Substitutions in a nanobody against a Ligilactobacillus ruminis ABC transporter protein

The target is an ABC transporter ATP-binding protein from Ligilactobacillus ruminis.

Target sequence: MANISLNVPQNGFITLSGPSGSGKSTILKICARMLTQSTGELIFEGEDAAKIPVDKYRMKVSYCFQQPVLFGDTVADKLDFPFEIRKEPVKRQHEIELLERVNLSSSYLEKPIADLSGGEKQRVALIRNLLFKPKVLLLDEVTAGLDADNKKIVHMLISSYRKSGGTVIAVTHDTDELRQAEQTISSYLHHGSRLSRIRKKTDDSQLIANHPFLYLRQSFFSLSSFIFVRT

Starting nanobody, numbered sequentially rather than by an antibody scheme: QVQLVESGGALVQPGGSLRLSCAASGFTFDTPLMRWYRQAPGKEREWVAGINLNFGTTKYEDSVKGRFTISRDDARNTVYLQMNSLKPEDTAVYYCAKPDPNPYLYDKLYWGQGTQVTVSS

The predicted pose of the binder on its target:
């Protein structure tokens, strides 16, 4: 059995790396409460995350898929959805501002989802997740398969979110993203005694506070997908 | 300490041309967007044109398409608005503006002081 501890400070940027199948996305999905946690603990803003209604939790901790599924007829339908579920008036200017930041014109609001390229779908999906500022953004290989220009667009949008005070946990295989990472946690499929290796760009000693911003402790017991995450 | 300084406004005859400049300084954050607005006497300020500096993508209000062109000089951190075939309706104070890098302050723009363009015979 391996115990995994991850302490993500507010406004932090943690990057998980490692081979495919090493459990990186599983860590993100547990943080998003998309996978049920039967052991360990998940603490958000000093509270047990299980005590927070899941719909309210997911408004604060937002998960971005590698291959987003976009519902609705048009881009506007997709971007209006976060306002609709909150029963708030659509803020069209905010939608237009975010579209422009990802190099899409306001005319895209009328465009059918079916007509979007994969890179355009990814940009629209990211905008949707950012319209109501989440406290934590979970990025599951969101730049995989994007060309260099689209990767730059996504990186700049995430940087703007970070400068606004956002917190990020990202999974990536991209070598440039790993090279530029503030903190990197490497995970490996366990066979024998190999363990995750942490690589940090900054010297950051972490104490587990009584009220951590985002803290995960999880015990994993699996013969084929054994991961270790350390802060 | 964000500063935008417009220049190049003048009095010109109909059909004439002007090039406006917007020099940016003191910016400590990277938003790729620059926009031109204008305000005619007695009217509200209106969007005229915009550029995404990362990709060179430009957009123009319909009444100026084909007549106005945005260009840039990255070495001088300056954006230009080339205005051709000027009409009396183009008479206004022209402003450049740059949005706040925080995407949640979507209605916050940093403005220059403006430069007067007058088109009259």

All structures and binding effects described here are computed predictions, not measurements.

The first mutant carries K59H in CDR2. The starting design cannot be placed reliably on the target, so Lys59 has no assignable contacts. One would expect the mutant to bind far more tightly than the start. It adopts a defined pose with His59 against target Ser105, where a compact ring may fit better than a long, charged chain. This becomes the working design.

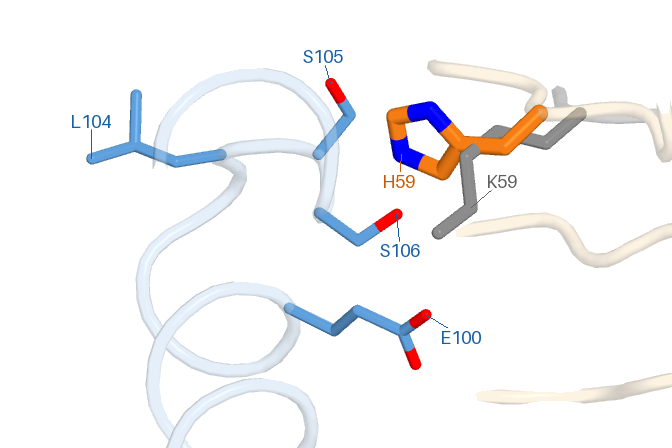
K59H beside target Glu100, Leu104, Ser105 and Ser106, with the old side chain gray, the new one orange and target residues blue. Only one of the repeated predictions is pictured each time, with dashes for its possible hydrogen bonds; the text counts only contacts that most of the models share.

N54D alters a CDR2 asparagine that rests on target Met156. This mutant is predicted to be about as effective a binder as the working design. Asp54 keeps the contact, suggesting that the site tolerates a charge on a side chain of similar size. Asn54 is retained.

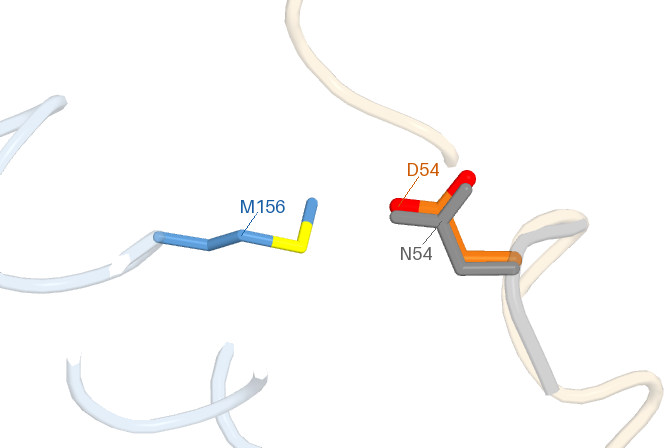
N54D beside target Met156.

Y104D replaces a CDR3 tyrosine that lies against target His94, Leu130, Lys133, Tyr161 and Ser164 and hydrogen-bonds to the Leu130 backbone. The prediction classes it as strongly affinity-reducing. No reliable pose remains, probably because aspartate is too short to fill the space and costly to bury. Tyr104 stays.

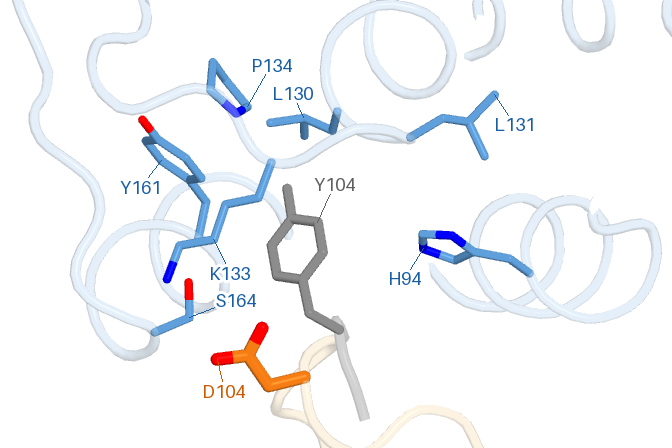
Y104D overlaid on the earlier pose, among target His94, Leu130, Lys133, Tyr161 and Ser164.

N52L changes a CDR2 asparagine that only grazes target Glu100 and Asn103. Modelled recognition of the target is far poorer than in the working design. The mutant has no dependable pose and is dropped. Such light contacts hardly explain the loss, though leucine may be ill suited to these polar neighbours.

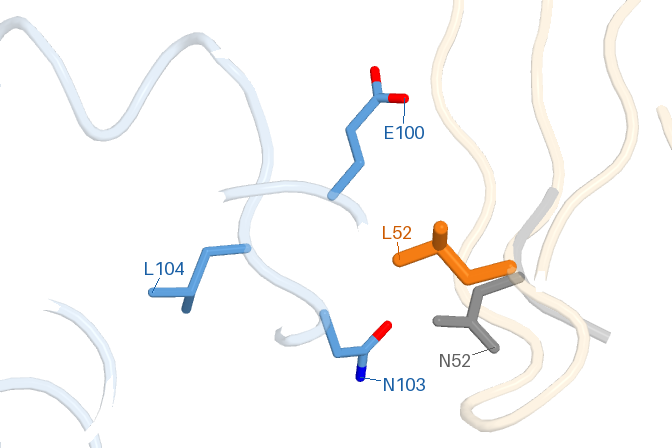
N52L overlaid on the earlier pose, near target Glu100, Asn103 and Leu104.

L33R replaces a CDR1 leucine that sits against target Glu100. One would expect this mutant to bind far more weakly than the working design. It yields no convincing complex, so Leu33 stays. Arginine could in principle pair with the glutamate, but there may be too little room for it.

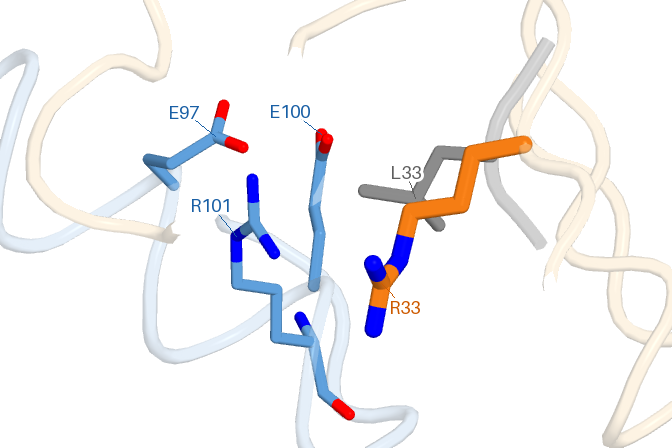
L33R overlaid on the earlier pose, near target Glu97, Glu100 and Arg101.

The next mutant combines N54D with P99S and N102E in CDR3. Binder Asn54 rests on target Met156, Pro99 brushes target Glu97 and Arg101, and Asn102 brushes target Arg101 and Ser164. The combination is predicted to be a much weaker binder than the working design, and it is set aside without a reliable pose. Since N54D alone is neutral, suspicion falls on a loosened loop or the new charge at 102, but these are not separated.

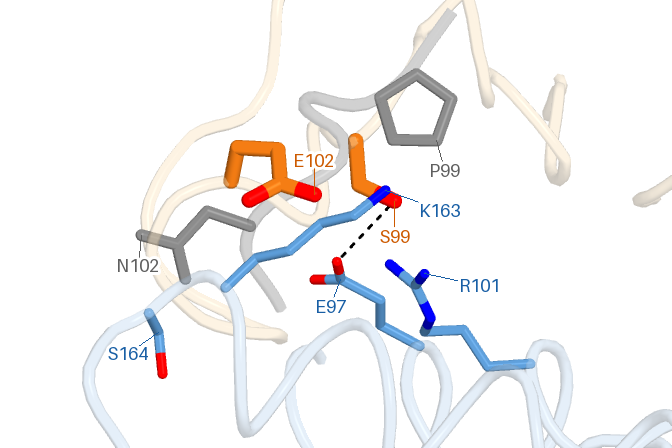
N102E and P99S with target Glu97, Arg101, Lys163 and Ser164.

R35K exchanges a CDR1 arginine that forms salt bridges with target Glu97 and Glu100. Against the working design, its computed classification is roughly affinity-neutral. Lys35 makes both bridges, so positive charge appears to matter more than the group carrying it. Arg35 is kept.

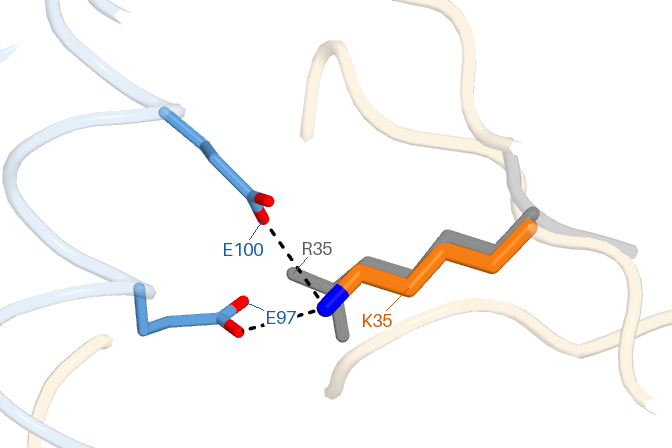
R35K facing target Glu97 and Glu100.

Y106W enlarges a CDR3 aromatic residue lying on target Gln93, His94 and Glu97. Predicted recognition of the target is improved over the working design. Trp106 keeps those partners and also reaches target Lys91, so its broader ring may cover more surface. The substitution is carried forward.

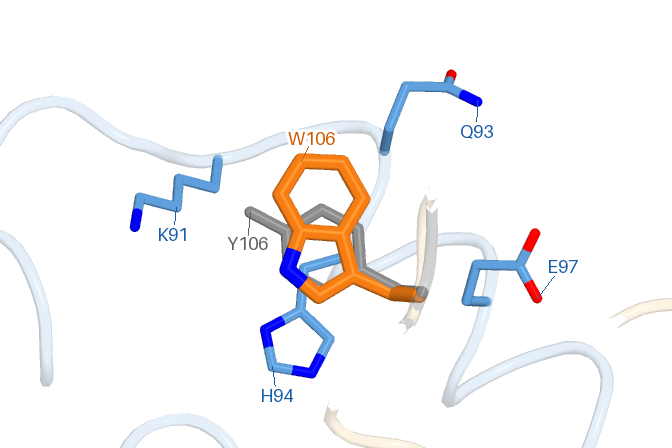
Y106W with target Lys91, Gln93, His94 and Glu97.

F55R replaces a CDR2 phenylalanine in contact with target Asn103, Asp149, Lys152 and Ile153. One would expect far weaker binding than with the working design. The mutant cannot be placed with confidence, and Phe55 stays. Nonpolar packing against the ring probably matters more than any charge pairing with target Asp149.

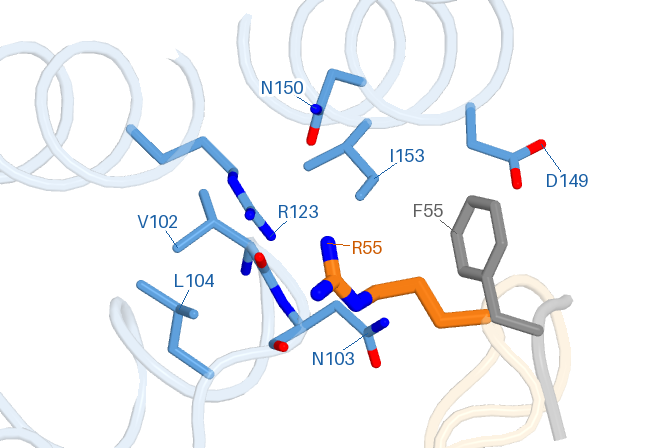
F55R overlaid on the earlier pose, with target residues including Asn103, Arg123, Asp149 and Ile153.

F29S and T31N in CDR1 come together with N54V. Binder Phe29 has no consistent target contact, Thr31 grazes target Arg101, and Asn54 rests on target Met156. This mutant is modelled as a stronger binder than the working design. Ser29 lightly touches target Met156, Asn31 still grazes target Arg101, and Val54 meets target Lys152 as well as Met156. Valine plausibly suits the methionine and the lysine's hydrocarbon stem, but no single substitution can be credited. All three are adopted.

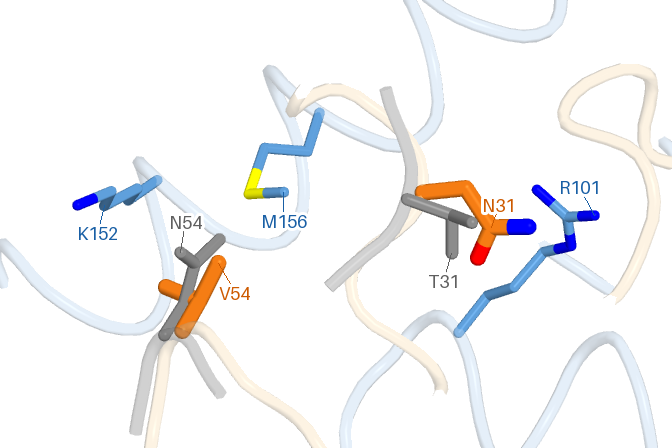
N54V and T31N with target Arg101, Lys152 and Met156.

P103L changes a CDR3 proline that contacts target Arg101 and Ser160 and hydrogen-bonds through its backbone to target His94. The prediction classes it as about affinity-neutral. Leu103 keeps the packing, adds target Tyr161 and moves its backbone bond to target Ser164. Binder His59, Asn102 and Trp106 gain contacts, but Pro101 loses its backbone bond to target Arg101, and Tyr104 leaves target His94 and Tyr161. Gains and losses seem to cancel, and the working design keeps Pro103.

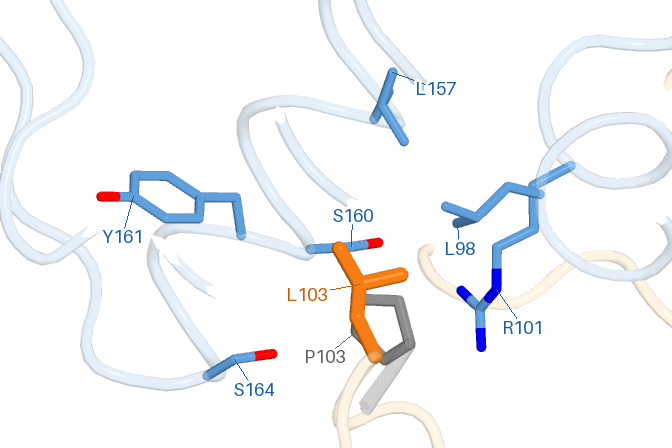
P103L among target Leu98, Arg101, Leu157, Ser160, Tyr161 and Ser164.

L33R is now made in the current working design, where Leu33 still lies on target Glu100. Computed recognition of the target is far poorer. Again there is no credible pose and the mutant is dropped, which suggests that arginine's poor fit is local to this position.

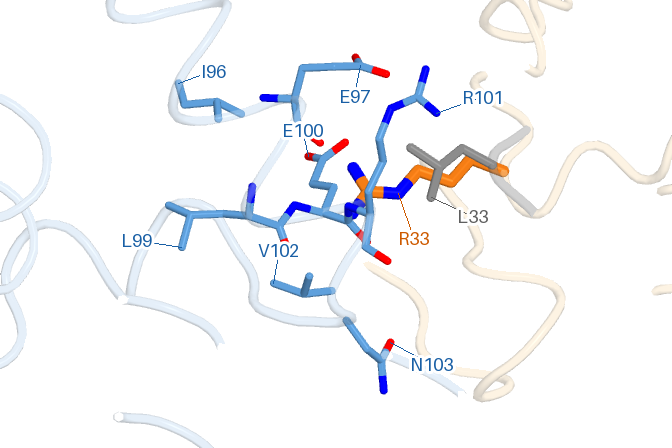
L33R overlaid on the earlier pose, with target residues including Glu97, Glu100, Arg101 and Asn103.

P32M, R35N and D100Q span CDR1 and CDR3. Binder Pro32 touches target Met156, Arg35 pairs with target Glu97 and Glu100, and the backbone of binder Asp100 hydrogen-bonds to target Arg101. One would expect this mutant to bind much more weakly than the working design. It lacks a trustworthy pose and is not kept. Losing the charge at 35 is a plausible cause, although the other substitutions may contribute.

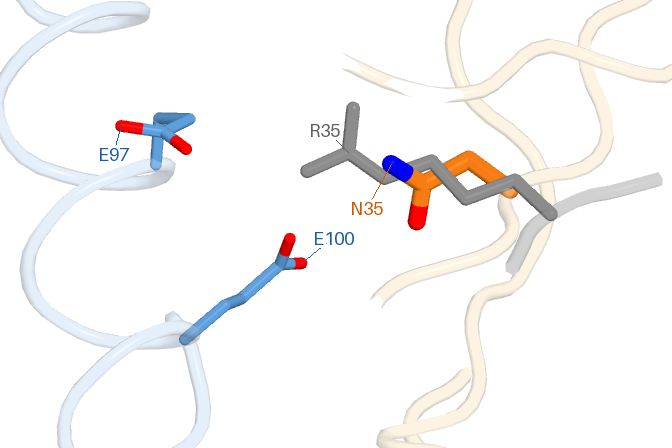
R35N facing target Glu97 and Glu100.

W106Y returns tyrosine to the position where tryptophan contacts target Lys91, Gln93, His94 and Glu97. The mutant is predicted to be a stronger binder than the working design and replaces it. Tyr106 gives up the Lys91 contact. Target Arg101 gains contacts with binder Asp30 and Asn31 while losing those with Asp100 and Pro103, and Pro103 now meets target Tyr161. The opposite exchange was favored earlier, so the preference may depend on the intervening substitutions or reflect variation between predictions. The contacts do not settle this.

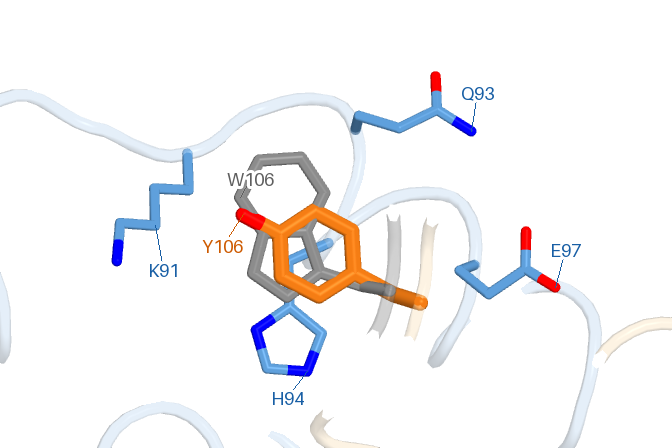
W106Y with target Lys91, Gln93, His94 and Glu97.

N52T replaces the CDR2 asparagine that now hydrogen-bonds to the backbone of target Glu100. Its computed classification is strongly affinity-reducing. No reliable complex forms, and the working design keeps Asn52. Leucine and threonine both lack the amide, whose reach and bonding geometry may be what this site requires.

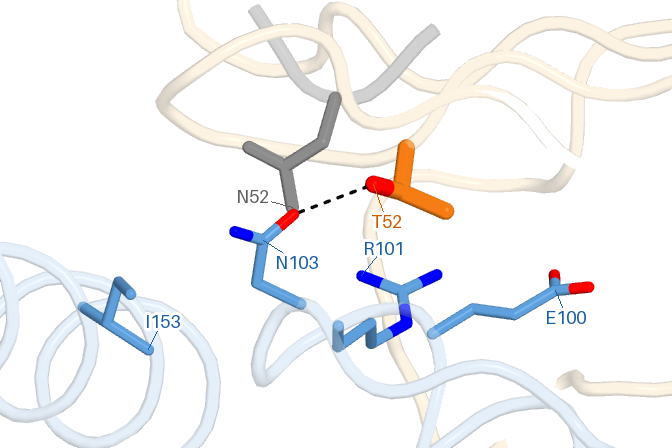
N52T overlaid on the earlier pose, near target Glu100, Arg101, Asn103 and Ile153.

P32Q, T57A and P101E alter one residue in each CDR. Binder Pro32 lies on target Arg101 and Met156, Thr57 hydrogen-bonds to target Asn103, and the Pro101 backbone bonds to target Arg101 and Ser160. Predicted recognition of the target is improved over the working design. Gln32 keeps the packing and adds a hydrogen bond to the target Arg101 backbone. Ala57 sits against target Asn103 and bonds to it through its own backbone, while Glu101 retains only the backbone bond to target Arg101. Elsewhere, binder Leu33 and Phe55 gain contacts, Asp30 and Asn31 lose theirs with target Arg101, and Arg35 loses its bridge to target Glu97. Closer seating along target Arg101 and Asn103 may explain the gain, which cannot be assigned to one substitution. All three are kept.

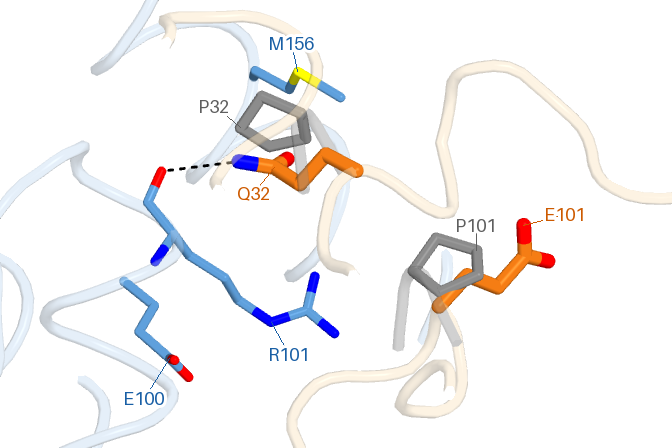
P32Q and P101E with target Glu100, Arg101 and Met156.

This mutant is the best design overall, with a confidently modelled interface and far stronger predicted binding than the start. It differs from the start by F29S, T31N, P32Q, N54V, T57A, K59H and P101E.

Final sequence: QVQLVESGGALVQPGGSLRLSCAASGFTSDNQLMRWYRQAPGKEREWVAGINLVFGATHYEDSVKGRFTISRDDARNTVYLQMNSLKPEDTAVYYCAKPDENPYLYDKLYWGQGTQVTVSS

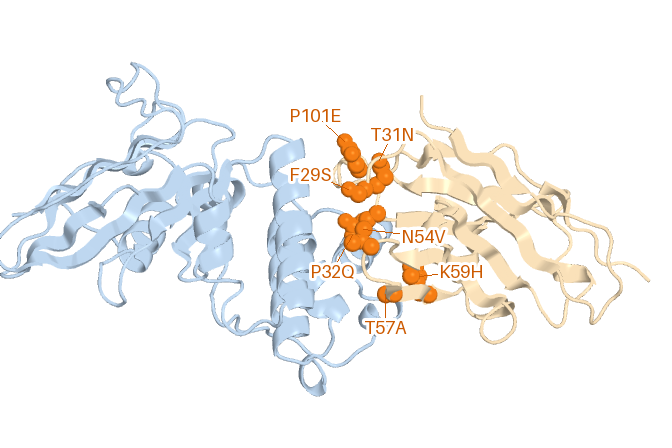
The final complex, with the target pale blue, the binder pale orange and side chains that differ from the start as orange spheres.

Against this target, the predictions favor two aromatic anchors on the binder: Tyr104 among target His94, Leu130, Lys133, Tyr161 and Ser164, and Phe55 against target Asn103, Lys152, Ile153 and Met156. Around target Glu100 they favor histidine at binder position 59, asparagine at 52, leucine at 33 and a positive charge, either arginine or lysine, at 35. Target Arg101 is held by the CDR3 backbone and by binder Gln32, which, like Val54 and Ala57, is supported only as part of a combination.

There is more latitude at binder positions 54 and 103, and 106 accepts either aromatic tried, with tyrosine preferred in the later background. The predictions disfavor aspartate at 104, leucine or threonine at 52, lysine at 59, and arginine at 33 or 55, even though an acidic target residue lies beside each of those last two positions.